# A nanobody against a bacterial integrase SAM-like domain

The starting design is a 117-residue nanobody that sits where a helix runs into a loop on its target, a bacterial integrase SAM-like N-terminal domain-containing protein. All structures and binding effects here are computed predictions, not experimental measurements.

Target sequence: MSKNIYRGPFKDNLQSYIELKRAVGYKFDTEESNLERFDRFMLQKHPEATALTKEIVLDWCNKKTYEARANQLCRASLIRQFGKYLDSIGIEAYVIPKGYYESFLFRTKRFSSGLEQDISPFA

Starting nanobody: QVQLQESGGGLVQPGGSLRLSCAASGFISSITAYRWYRQAPGEEREFVAFINPILGIINYADSVKGRFTISRDNGKNTLYLQMNSLKPEDTAVYFCVAKDSDYNRSWGQGTQVTVSS

Co-folded model of the target and the binder:
């Protein structure tokens, strides 16, 4: 129904995923915008990808300069859900575990000998 | 926990057929999808076939489309890979993989398929 706006290696899968979500009643407008950013990332950095590898997922999820931790977690959640979709239709996809970046933060807080700093280790 | 056991591998001439089986045991009610992979010596593991019986989705690698068929028996915990028109490039160890609802993968030990004159 809608013209496919995606151009990267997952362009057809992204279109189908959005169409599925909307067909079952989601508006999905914010998610579509965020998936456009993911599409550009893939076109720029992984244009020949045939699988959503762990390397690609972690590259996508790496904290950006000046990015709030909450936005990084949103990007991780977005790609987790898209990864689950790809997996369900048989495309190789790494599905990042729930709380992946939360576990890293908890380890960082337990690391220092008596000192606890409330900072993102990569902000 | 899910355990997988492949069988049915062997030596076959080009153009021949084999049927691989994968018997699943343990907590099999959690399985949502199955895959076959293969790995030739010195090469990376290669996707062969996929089945999601819940969604009714089946996919194949382009290199095996039209020659290989993935299936399951009704009411049984057995996955099959029917391999027809076998070629020397199909020679590999074939692995069955099950994925549960938490996206954990369980791998079988593998079964050797050798296609040689």

Residues are numbered sequentially along each chain, not by an antibody scheme. The nanobody's CDR2 covers the end of the helix: F50 lies against target S88, I89 and G90, L55 against S88, and I57 against I89, while N52 and N59 hydrogen-bond to the backbones of S88 and I89, respectively.

The target's acidic D87 and E92 both form salt bridges with R35 in CDR1. In CDR3, K99 pairs with D87, R105 pairs with E92, and Y103 rests on target K84, D87 and V95. Framework residue Y37 touches and hydrogen-bonds to E92.

Every substitution is in the nanobody. Each mutant is made from and compared with the current lead, initially this starting design.

## 1. Y103F

Does Y103F make the nanobody bind the target better? No, predicted binding stays about the same, and the lead is unchanged. Phenylalanine covers target K84, D87 and V95 just as tyrosine does, suggesting that the ring matters more here than its hydroxyl.

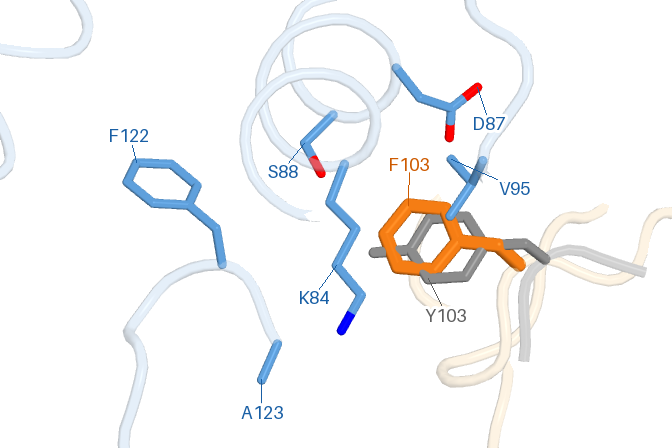
Y103F near target K84, D87, S88 and V95, with the old side chain gray, the new one orange and target residues blue. Each close-up shows one of several predicted models, with close polar atoms joined by dashes; the text follows the consensus of the predictions, so the two can differ.

## 2. L55R/I57V

Does the L55R/I57V mutant hold onto the target as well as the current lead? No, it is predicted to hold on less well. In the lead, these CDR2 residues touch target S88 and I89, but the mutant has no reliable pose. Adding a charge or shortening a hydrophobic side chain could each be responsible.

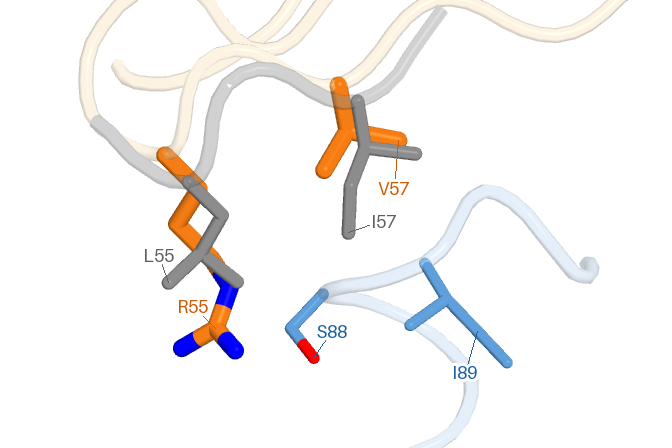
L55R/I57V beside target S88 and I89.

## 3. N52T/I57F

Would dropping N52T/I57F mean missing a better binder? No, predicted binding declines. Its placement is uncertain, so new contacts cannot be read. Threonine may be too short to reach the target S88 backbone as N52 does, or phenylalanine may fit poorly against target I89.

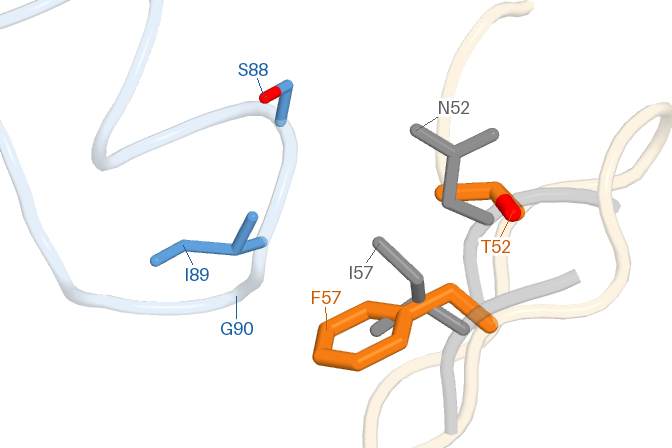
N52T/I57F laid onto the lead's pose, near target S88, I89 and G90.

## 4. L55W/I57L

Does L55W/I57L improve binding? No, the mutant is predicted to bind worse, and it finds no dependable pose. Both positions stay hydrophobic, so greasiness alone seems insufficient against target S88 and I89. Tryptophan's bulk and leucine's different branching are both possible causes.

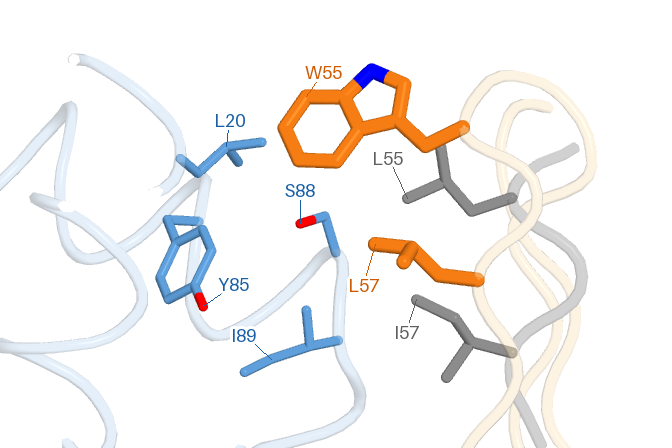
L55W/I57L with target L20, Y85, S88 and I89.

## 5. I57M/K99R

Does I57M/K99R keep the lead's grip? Yes, it is predicted to hold about as well, though it is not carried forward. Methionine still lies against target I89, and arginine retains lysine's packing and salt bridge with target D87. A flexible hydrophobic chain and a conserved positive charge apparently do the same jobs.

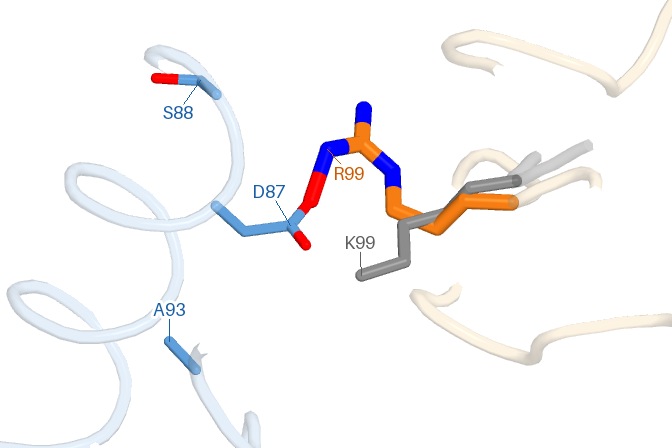
K99R near target D87, S88 and A93.

## 6. P53L/N104R

Would passing over P53L/N104R cost a better binder? Yes, it is predicted to bind better and becomes the current lead. Neither position, in CDR2 or CDR3, touches the target steadily before or after, and nanobody L55 loses its contact with target S88. The contacts do not explain the gain, and neither substitution can be credited alone.

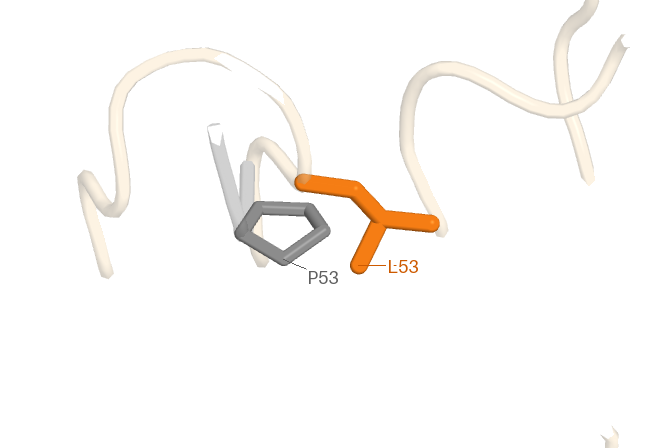
P53L, with no target residue close enough to draw.

## 7. Y103K

Does Y103K strengthen binding? No, predicted binding is far worse, with no trustworthy pose. Lysine might seem a partner for target D87, but it removes the ring lying across K84, D87 and V95 and brings a positive charge near K84. Losing that broad surface is a plausible cause.

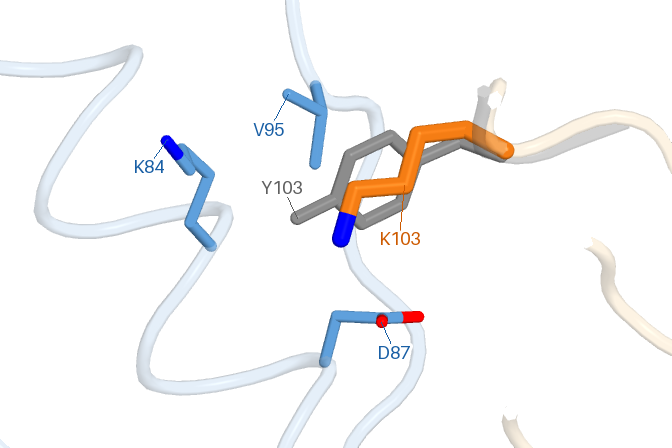
Y103K laid onto the lead's pose, beside target K84, D87 and V95.

## 8. I57R/R105H

Does I57R/R105H hold on as well as the lead? No, its predicted hold is much weaker, and its position is unresolved. Arginine puts a charge where I57 meets the target's hydrophobic I89. Histidine, shorter and mostly neutral, is a poor replacement in R105's salt bridge with target E92. Either could account for the loss.

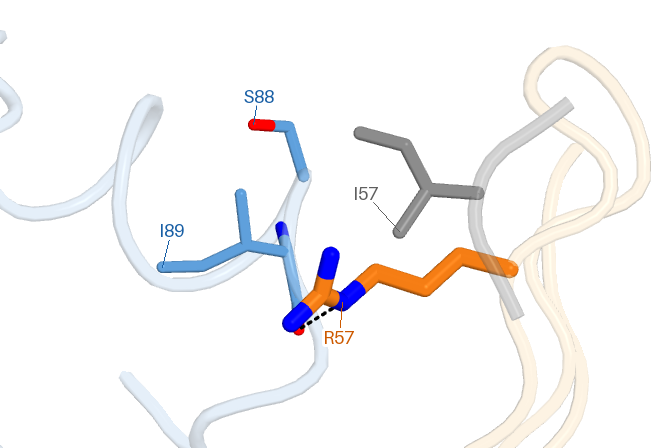
I57R next to target S88 and I89.

## 9. Y103D

Would leaving out Y103D mean missing an improvement? No, predicted binding falls steeply, and no convincing pose emerges. Aspartate could in principle pair with target K84, but it is short and would sit near acidic D87. Since both charges fare badly here while phenylalanine is tolerated, the missing ring is the likeliest shared cause.

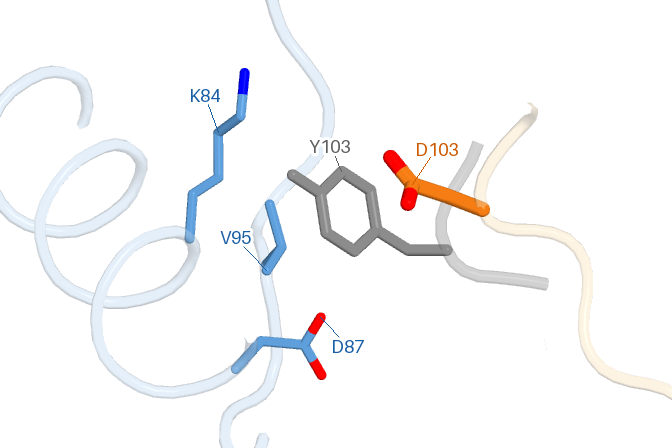
Y103D with target K84, D87 and V95.

## 10. F50K/N59K

Does F50K/N59K give tighter binding? No, the computed binding is worse. K50 gains a salt bridge with target E92 but gives up the ring's contact with S88, I89 and G90. K59 only grazes G90, where asparagine bonded to the I89 backbone.

The nanobody also shifts, losing the hydrogen bonds from Y37 to target E92 and from N52 to S88, along with I57's contact with I89. The new charge pair apparently cannot repay the disrupted fit.

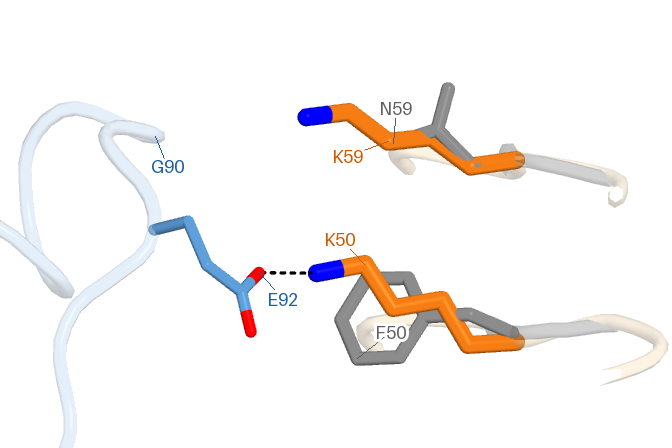
F50K/N59K near target G90 and E92, with the old binder laid onto the new pose.

## 11. N59Y

Does the N59Y mutant hold on as well as the lead? No, it is predicted to hold far less well, and cannot be placed reliably. Asparagine's small amide bonds to the target I89 backbone. Tyrosine can also donate a hydrogen bond, but its much longer reach probably does not suit this spot.

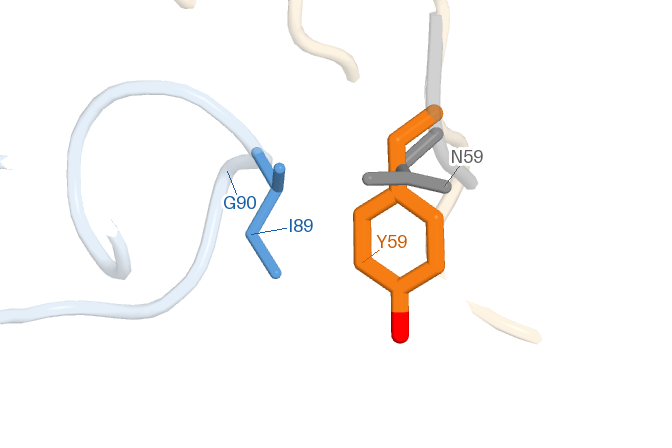
N59Y beside target I89 and G90.

## 12. K99R/S101D

Would discarding K99R/S101D mean losing a better binder? Yes, predicted binding improves, and this becomes the current lead. R99 keeps the packing and salt bridge with target D87, while position 101 has no steady contact before or after.

Nearby, nanobody R35 loses its salt bridge with target E92 but gains a hydrogen bond to the D87 backbone. R105 adds a salt bridge with D87, and Y103 a hydrogen bond to S88. This tighter network around D87 may explain the gain. K99R changed little alongside I57M, but neither substitution here is tested alone.

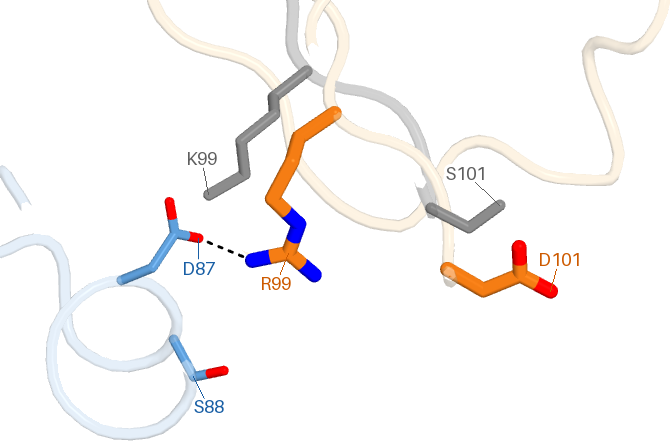
K99R/S101D near target D87 and S88.

## 13. Y103F

Does Y103F improve binding in this background? Yes, predicted binding goes up, and the mutant becomes the current lead. The ring stays on target K84, D87 and V95, while the hydrogen bond to S88 disappears. That bond may not repay the cost of taking a hydroxyl out of water, though the contacts alone do not explain the gain. The same substitution was neutral in mutant 1, so its effect seems to depend on its surroundings.

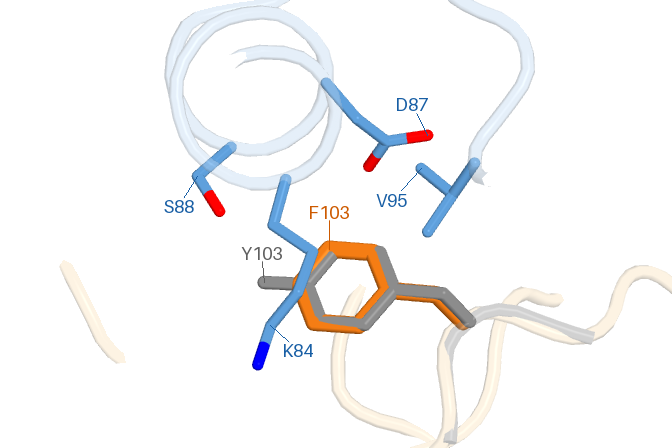
Y103F with target K84, D87, S88 and V95.

## 14. F103R/R105G

Does F103R/R105G preserve the lead's hold? No, the predicted hold is far weaker, with no credible pose. The pair removes both the ring over target K84, D87 and V95 and the side chain bridging D87 and E92. The result fits the earlier charged substitutions at 103, but the two effects cannot be separated.

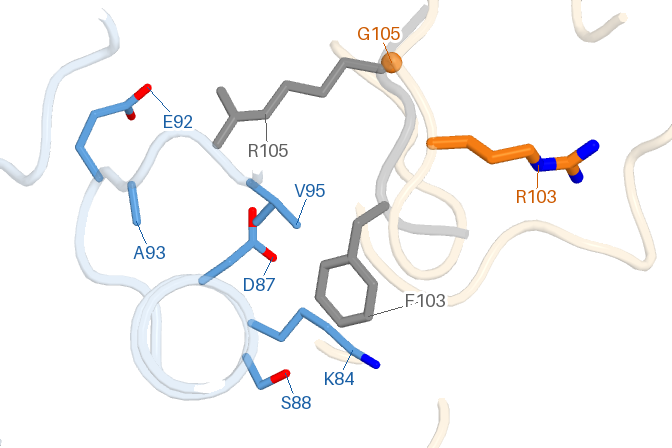
F103R/R105G laid onto the lead's pose, near target K84, D87, E92 and V95.

## 15. R35M/F50Q

Would skipping R35M/F50Q mean missing a stronger binder? No, predicted binding drops sharply, and the pose is uncertain. Methionine cannot reproduce R35's salt bridge and backbone hydrogen bond with target D87. Glutamine lacks the flat face that F50 lays on target S88, I89 and G90. Both losses may contribute.

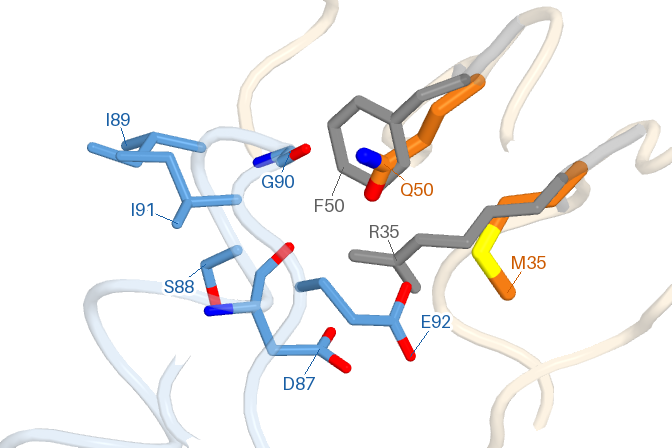
R35M/F50Q laid onto the lead's pose, with target D87, S88, I89, G90 and E92.

## 16. F50L/I57V

Does F50L/I57V make binding better? No, it is predicted to be far worse, and no firm pose is found. Although conservative, both substitutions shrink the hydrophobic surface that meets target I89 and its neighbors. This patch may need close filling, but neither change is isolated.

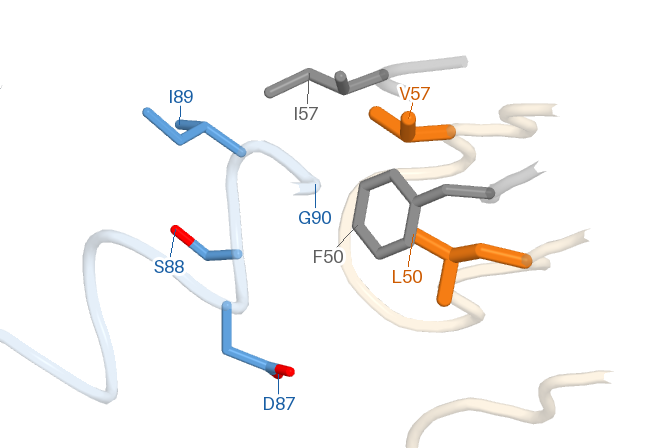
F50L/I57V near target D87, S88, I89 and G90.

## 17. R35F

Does the R35F mutant grip as well as the lead? No, its computed grip is much weaker, and its placement is unreliable. Phenylalanine offers neither a charge for the target's D87 side chain nor a donor for its backbone. This single substitution suggests that arginine's polar interactions matter greatly, although the ring may also fit badly.

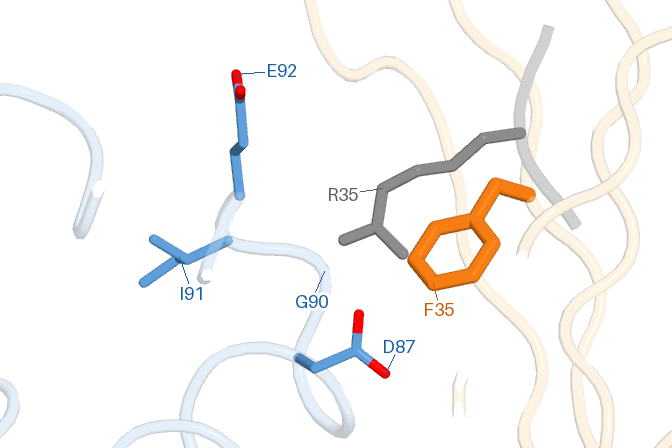
R35F beside target D87, G90, I91 and E92.

## 18. N52H/R99Y

Would setting aside N52H/R99Y forfeit a better binder? No, predicted binding declines greatly. The nanobody adopts a different pose: H52 touches target L20 in place of asparagine's bond to the S88 backbone, and Y99 rests on S88 in place of arginine's pairing with D87. The original polar contacts probably help set the orientation.

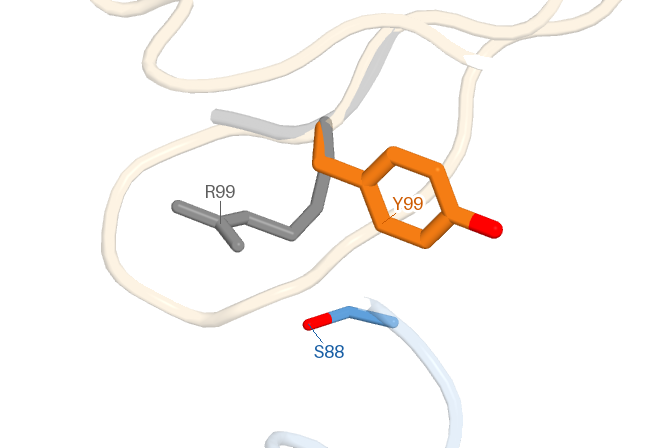
R99Y near target S88, with the old binder laid onto the new pose.

## 19. F103Y/R105Y

Does F103Y/R105Y raise affinity? No, predicted affinity is far lower. Y103 keeps the ring contacts, but Y105 offers only a hydrogen bond to target D87 where arginine formed salt bridges with D87 and E92. Nanobody R35 also loses its bond to the D87 backbone, and D102 loses the salt bridge it makes with target R80 in the lead. Restoring Y103 undoes an earlier gain, but the size of the drop suggests that losing R105 matters too.

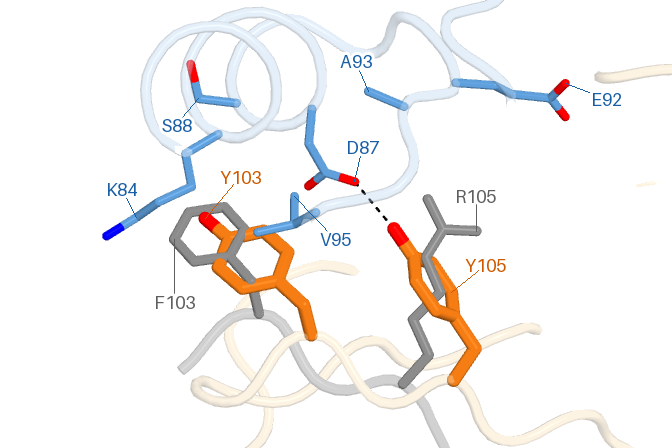
F103Y/R105Y with target K84, D87, S88, E92 and V95.

## What this target wants from a binder

The best design is mutant 13, which carries P53L/K99R/S101D/Y103F/N104R. It is predicted to bind far better than the starting nanobody, with moderate confidence in the modelled interface.

Final nanobody: QVQLQESGGGLVQPGGSLRLSCAASGFISSITAYRWYRQAPGEEREFVAFINLILGIINYADSVKGRFTISRDNGKNTLYLQMNSLKPEDTAVYFCVARDDDFRRSWGQGTQVTVSS

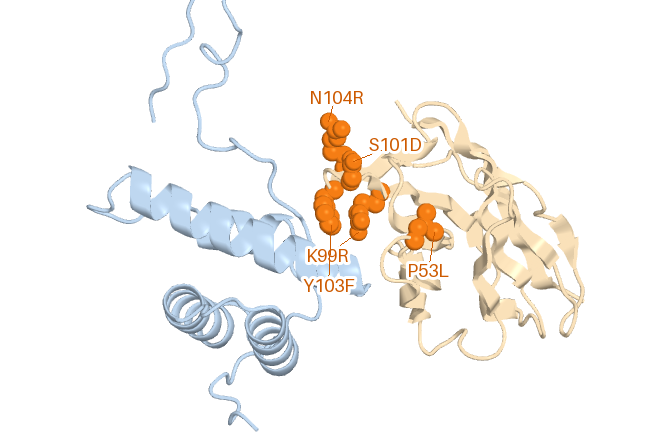
The final complex, with the target pale blue, the nanobody pale orange and side chains that differ from the start as orange spheres.

The predictions favor positive charge around target D87 and E92. Nanobody R35, R99 and R105 converge on D87, with R105 also reaching E92. Y37 hydrogen-bonds to E92, and D102 pairs with target R80. Position 103 wants an aromatic ring across target K84, D87 and V95, preferably phenylalanine in the final background.

Over target S88, I89 and G90, the predictions favor F50 and a well-fitting hydrophobic residue at 57, either isoleucine or possibly methionine. Small amides at 52 and 59 suit the exposed backbone. L53, D101 and R104 accompany predicted gains without steady target contacts, and their individual roles are unresolved.

The predictions argue against charge at 103, bulk at 59, removing the positive charge at 35, 99 or 105, and shrinking the hydrophobic pair at 50 and 57, although several of these lessons rest on paired substitutions.